The target is a DUF995 domain-containing protein from Alphaproteobacteria.

Target sequence: MFRTLMITATAVLFSTAAFADPMATRYDNTTVITNAKGEVTKIHYNKDNTFEAMGPQGTMKGTWAITDGTLCLTQTEPAPAADAKPICNPVAEHAVGDKWEMGEGDAKVMIELVAGR

Starting nanobody, numbered sequentially along the chain: QVQLVETGGGLVQTGGSLRLSCKASGRTNSINEYGWFRQAPGKERDFVAKILVLFGVETYADSVKGRFTISRDNASNMVYLLMNNLKPEDTAVYYCAAGTSGNLLSSGRFDPDYWGQGTQVTVSS

Computed backbone of the complex, before any changes:
């Protein structure tokens, strides 16, 4: 008596929405960054590649771009000097309600993606 | 084209306090980091403290944590170093510094593009 065991290879189709926008959850929400002193910076990222930031040392507006997993912010207001450089950090997808850390040592901050603006 | 001018150095007794000031002028809108270094006679220049302009994140050398405080006034382009509980080993020339690069996740390394001329701090026994 031969029992033929048919092993069906289920091909797992990975969704190739692999170019999903890692920023998408940020657009209608607020990125909240808290430094070691408990001081808060709030950032609003817009789908049109602009941002507004309000922090302990002042406010800033500018543009953002992503290159190879690095989110770079370029200041437009206040008007920067011609030799200004972008401020760049790694970026990953996050859900609303997520909390994570960035930076090392004393420069660590807590980041939270908060619903709404 | 950023100029940094330090003031506030001087002679102080052990356990005393001193506040250094740094006036930044010129094309300061490109500056993302401000900080302080110090150099004792015969020694290398050592990092003391830095502050990120937007986020206000402060970083300190271990030798000064809890005693020194960096702060910045954006409106006046002033950077301060409040030094409390001073010790003889704090004796050095203190330099204000500014950098055009910087981000929240840098290695913590401060690599300044601009330097002040320095101000002498002497802590007597």
């Amino acid at each position: 008596m031969f029992r033929t065991l048919m092993i069906t290879a289920t091909a797992v189709l990975f969704s190739t929405a692999a170019f999903a926008d890692p920023m998408a959850t940020r657009y209608d929400n607020t990125t909240v960054i808290t430094n070691a002193k408990g001081e808060v910076t709030k950032i609003h990222y817009n789908k049109d590649n602009t941002f507004e930031a309000m922090g302990p040392q002042g406010t800033m507006k500018g543009t953002w771009a992503i290159t190879d997993g690095t989110l770079c912010l370029t200041q437009t207001e206040p008007a920067p000097a011609a030799d200004a450089k972008p401020i760049c950090n790694p970026v990953a997808e996050h859900a609303v309600g997520d909390k994570w850390e960035m930076g090392e040592g004393d420069a660590k901050v807590m980041i939270e993606l908060v619903a709404g603006r | 084209q950023v100029q940094l001018v330090e003031t506030g150095g001087g002679l102080v007794q052990t356990g005393g306090s001193l506040r250094l000031s740094c006036k930044a002028s010129g094309r300061t809108n490109s500056i993302n980091e401000y900080g302080w270094f110090r150099q004792a006679p015969g020694k290398e220049r050592d990092f003391v403290a830095k502050i990120l302009v937007l986020f206000g994140v402060e970083t300190y050398a271990d030798s000064v944590k809890g005693r020194f405080t960096i702060s910045r006034d954006n409106a006046s382009n002033m950077v301060y170093l409040l030094m409390n509980n001073l010790k003889p080993e704090d004796t050095a020339v203190y330099y204000c510094a500014a950098g055009t690069s910087g981000n929240l996740l840098s290695s913590g390394r401060f690599d300044p593009d601009y330097w002040g001329q320095g101000t002498q701090v002497t802590v007597s026994s």

All structures and binding effects described here are computed, not measured.

In the binder's CDR3, Thr100 grazes the target's Lys85, while Asn103 lies against Ile87 and Cys88 and hydrogen-bonds to the Cys88 backbone. Is predicted binding better after Thr100→Leu and Asn103→Ser, or not? Much better, and this variant becomes the baseline for comparison. Leu100 rests against the target's Asp83 and Lys85, while Ser103 keeps the Cys88 bond and adds one to Asn89. Fuller packing and a shorter polar side chain may both help, but their shares cannot be separated here.

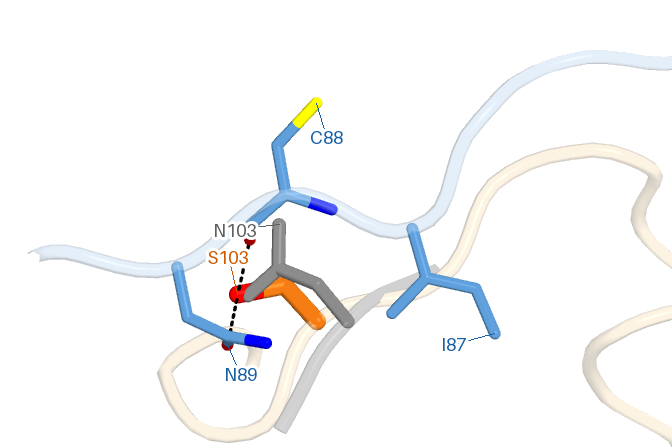
Asn103→Ser beside the target's Ile87, Cys88 and Asn89, with the old side chain gray, the new one orange and target residues blue. Only one of the repeated predictions is pictured each time, with dashes for its possible hydrogen bonds; the text goes by what most predictions agree on, which may be fewer bonds.

The binder's Asn29, in CDR1, hydrogen-bonds through its backbone to the target's Gln75 and also bonds to the Ala79 backbone. How does Asn29→Ser look for binding? Promising: predicted binding improves, and Ser29 joins the baseline. Serine makes the same bonds, so the contacts do not explain the gain.

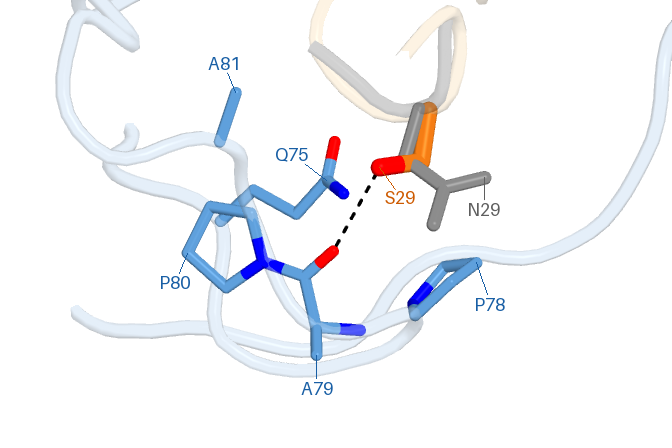
Asn29→Ser near the target's Gln75 and Ala79.

The binder's Leu100 touches the target's Asp83 and Lys85. Would the nanobody bind better or worse after Leu100→Arg? Worse, the prediction says, so leucine stays. Arginine forms a salt bridge and a backbone hydrogen bond with Asp83, but it brings positive charge close to Lys85, and the binder's Tyr114 loses its own bond to Asp83. These costs probably outweigh the new attraction.

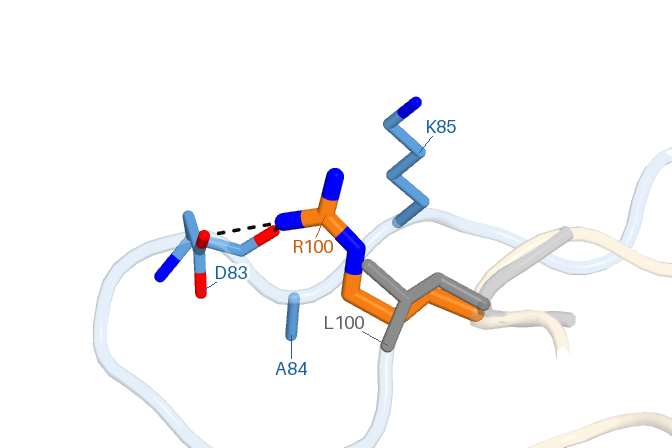
Leu100→Arg with the target's Asp83 and Lys85.

In CDR2, the binder's Phe55 covers the target's Ile33 and Thr41, and its backbone bonds to Asn35. In CDR3, Ser101 brushes the target's Lys85 and Pro86. Is the effect of Phe55→Val with Ser101→Ala on affinity positive, negative or null? Negative, as modelled, and neither is kept. Ala101 leans on Lys85, while Val55 retains Thr41 and Asn35 but no longer reaches Ile33. The binder's Asn32 and Gly102 also lose hydrogen bonds. Reduced hydrophobic cover is a plausible cause, though either replacement could be responsible.

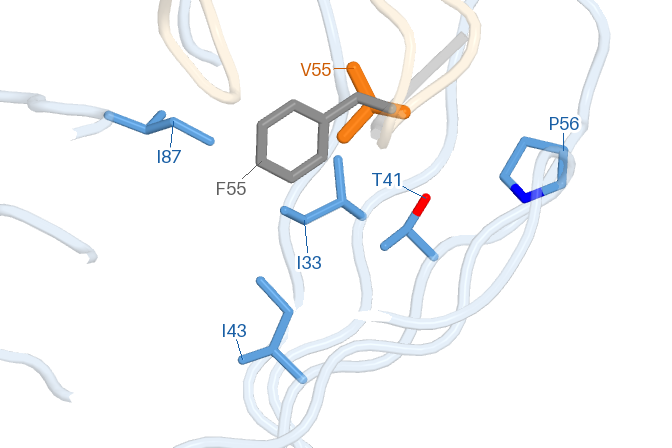
Phe55→Val near the target's Ile33, Thr41 and Ile43.

The binder's Asn32, in CDR1, touches the target's Ile87 and bonds to the Lys85 backbone, while Gly102, in CDR3, pairs backbone to backbone with the target's Cys88. What do Asn32→His and Gly102→Ala do to binding? They leave predicted binding about the same, and the baseline stands. Both hydrogen bonds disappear, and both new residues sit against Ile87, so packing may compensate for the lost bonds.

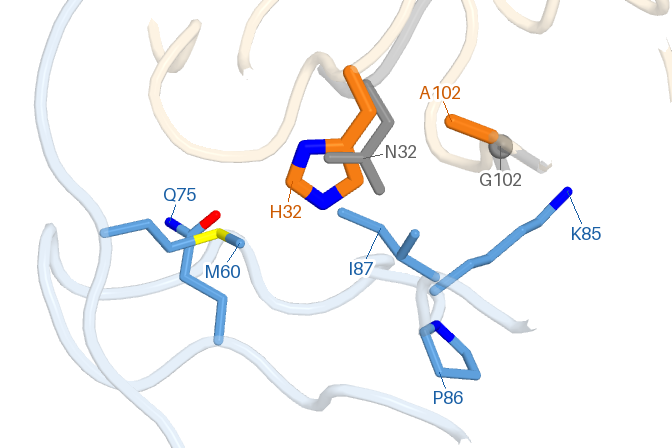
Asn32→His and Gly102→Ala around the target's Lys85, Pro86 and Ile87.

The binder's Asp113, in CDR3, forms a salt bridge with the target's Lys85. In which direction, if any, does binding move for the Asp113→His variant? Downward: predicted binding deteriorates, and aspartate remains. Histidine hydrogen-bonds to the target's Asp83 instead, apparently a poor trade for a negative charge facing the lysine.

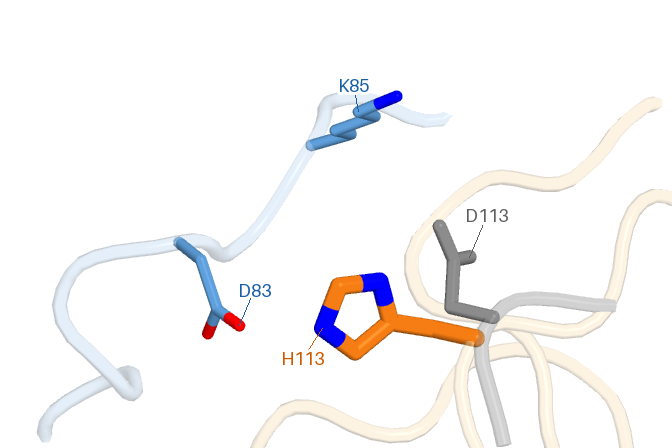
Asp113→His with the target's Asp83 and Lys85.

In CDR1, the binder's Ser30 nestles against the target's Ala81 and Ala84 and bonds to the Ala81 backbone. In CDR2, the backbone of Gly56 bonds to the target's Asn35. Is binding better after Ser30→Pro and Gly56→Thr, or not? Not better: it is predicted to be much worse, and both are dropped. Thr56 preserves the Asn35 bond, but Pro30, unable to donate a hydrogen bond, keeps only contact with Ala81. The lost bond may matter, as may the backbone restrictions that either replacement imposes.

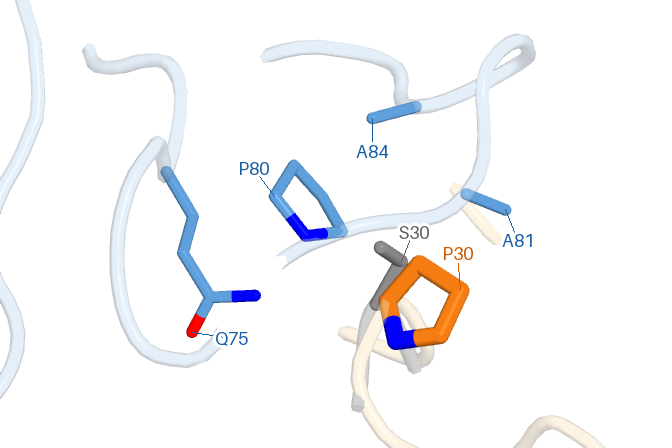
Ser30→Pro near the target's Pro80, Ala81 and Ala84.

The binder's Leu105, in CDR3, lies against the target's Pro90 and Met102. How does Leu105→Val look for binding? Favorable: computed binding improves, and Val105 enters the baseline. Valine touches the same residues, while contacts elsewhere shift in both directions. A more compact side chain may fit this nonpolar patch more comfortably, though the contacts give no clear explanation.

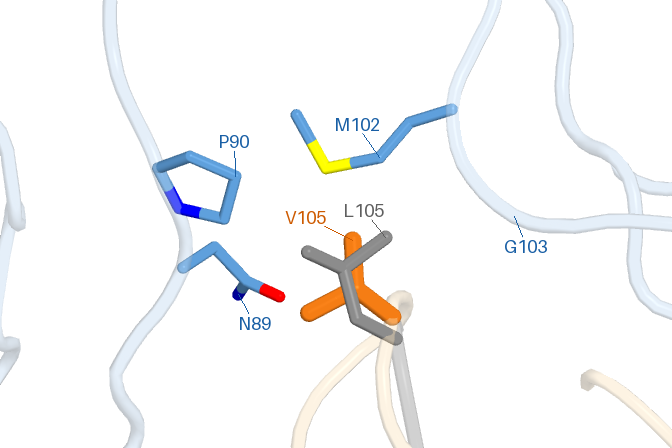
Leu105→Val beside the target's Pro90 and Met102.

Back at the binder's Leu100, which meets the target's Asp83 and Lys85, would binding be better or worse after Leu100→Ile? Far worse, according to the prediction, so leucine is retained. Isoleucine touches both residues too, but the binder's Asp113 loses its salt bridge to Lys85. Branching next to the backbone may disturb how the lysine is held.

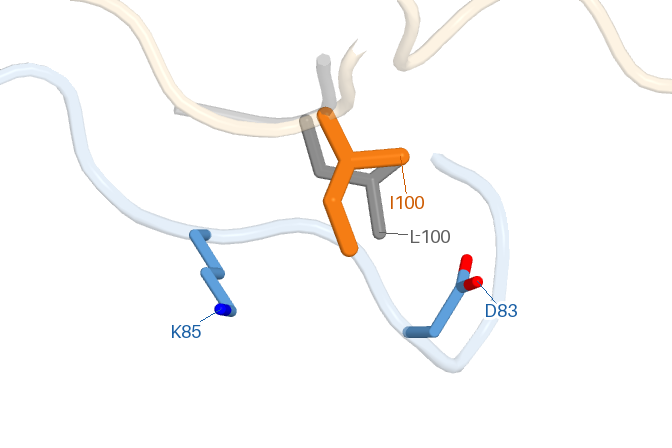
Leu100→Ile with the target's Asp83 and Lys85.

The binder's Ser30 still bonds to the backbone of the target's Ala81 and touches Ala84. Is the effect of Ser30→Phe on affinity positive, negative or null? Strongly negative, as computed, and serine stays. The ring spreads over the target's Ala79, Pro80 and Ala81, giving up the hydrogen bond and the Ala84 contact. This loop seems to suit a small hydrogen-bond donor, which would also fit the proline variant.

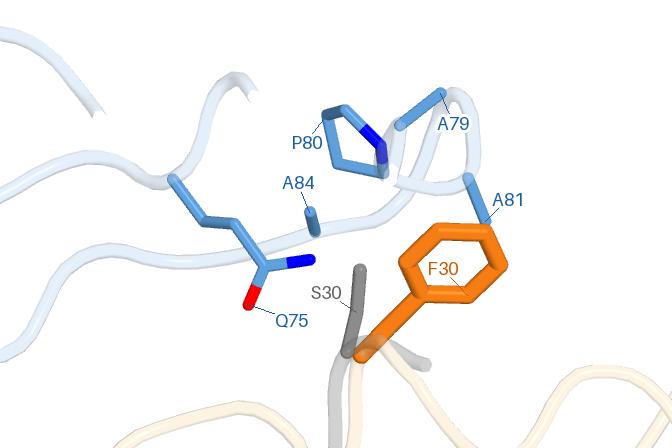
Ser30→Phe along the target's Ala79, Pro80, Ala81 and Ala84.

In CDR3, the binder's Leu104 contacts the target's Asn89, Met102 and Val109, and its backbone bonds to Asn89. What does Leu104→Thr do to binding? It severely impairs predicted binding and is not adopted. Threonine only skims the target's Cys88 and Asn89, and the backbone bond is gone. It is probably too short and polar to fill the hydrophobic site at Met102 and Val109.

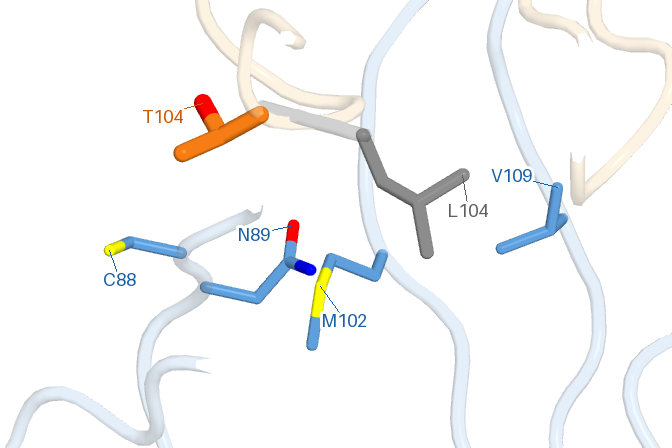
Leu104→Thr near the target's Cys88, Asn89, Met102 and Val109.

The binder's Val105 rests on the target's Pro90 and Met102. Which way, if any, does binding move for the Val105→Thr variant? Neither way: predicted binding is about the same, and valine remains. Threonine has nearly the same shape and keeps both contacts, suggesting that this site tolerates a neutral hydroxyl.

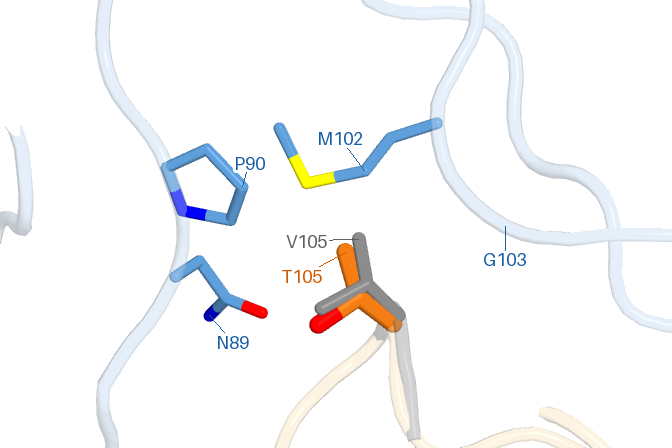
Val105→Thr beside the target's Pro90 and Met102.

The binder's Ser101 now sits against the target's Lys85. Is binding better after Ser101→Gln, or not? Not better; it is predicted to be essentially unchanged, so the baseline holds. Glutamine also touches Lys85 and makes no hydrogen bond to the target, so its extra length seems to add little.

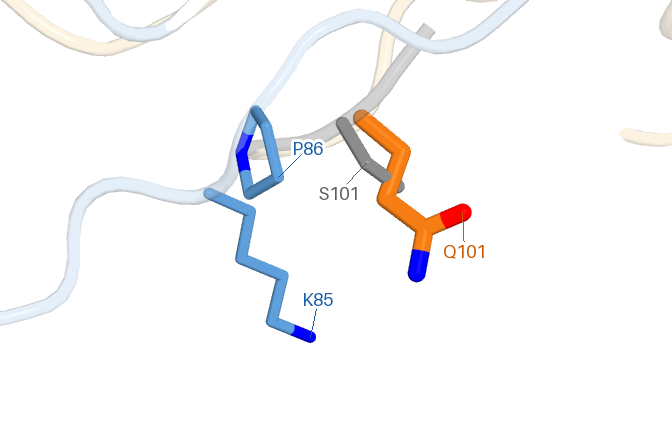
Ser101→Gln near the target's Lys85 and Pro86.

With the binder's Val105 still against the target's Pro90 and Met102, how does Val105→Asp look for binding? Poor: predicted binding deteriorates sharply, and valine is kept. Aspartate touches Met102 but loses Pro90. Unlike threonine, it brings a charge to a nonpolar surface, probably shedding water without finding a compensating partner.

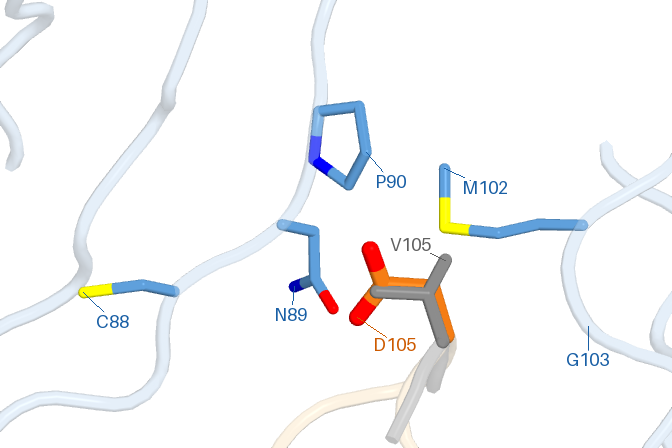
Val105→Asp near the target's Pro90 and Met102.

The binder's Ser103 now has only faint contact with the target's Cys88 and Asn89, while Val105 meets Pro90 and Met102. Would the nanobody bind better or worse after Ser103→Asn and Val105→Leu, which restore the starting residues? Much worse, as predicted, and the baseline is unchanged. Asn103 bonds to the Cys88 backbone, but Leu105 reaches only Pro90. The drop exceeds the earlier gain from Val105 alone, suggesting that the smaller residue is preferable at 103 as well.

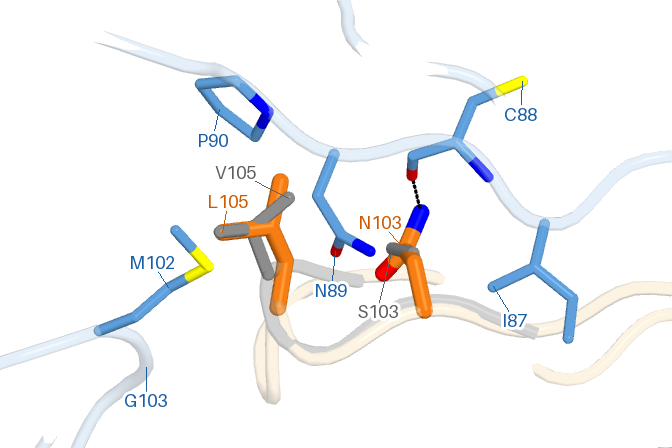
Ser103→Asn and Val105→Leu near the target's Cys88, Asn89, Pro90 and Met102.

The best design overall carries Asn29→Ser, Thr100→Leu, Asn103→Ser and Leu105→Val. It is predicted to bind far better than the starting nanobody, with a confidently modelled interface.

Its sequence: QVQLVETGGGLVQTGGSLRLSCKASGRTSSINEYGWFRQAPGKERDFVAKILVLFGVETYADSVKGRFTISRDNASNMVYLLMNNLKPEDTAVYYCAAGLSGSLVSSGRFDPDYWGQGTQVTVSS

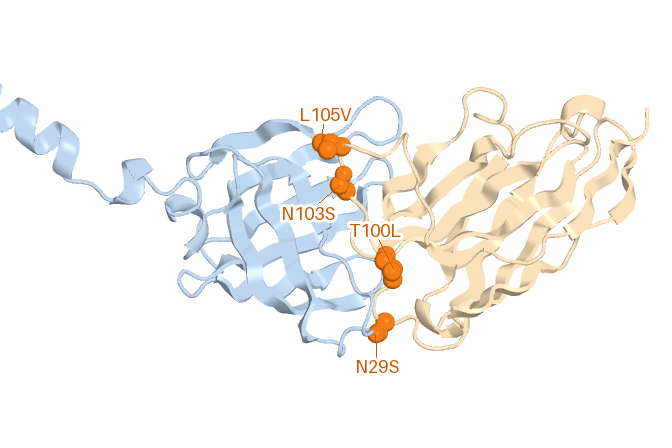
The whole final complex, with the target pale blue, the binder pale orange and side chains that differ from the start as orange spheres.

Against this target, the predictions favor a binder whose CDR3 places Leu104 on the target's Met102 and Val109, with a compact, uncharged valine or threonine at 105 against Pro90 and Met102. They favor the binder's Leu100 and negatively charged Asp113 around the target's Lys85, and small serines at binder positions 29 and 30 along the loop from Pro78 to Ala84. Ser103, and the binder's Phe55 over the target's Ile33 and Thr41, also look worth keeping, although the evidence for both comes from paired replacements. Binder position 101 accepts serine or glutamine.

The predictions argue against arginine or isoleucine at binder position 100, a short polar residue at 104, aspartate at 105, a bulky ring at 30 and loss of the charge at 113.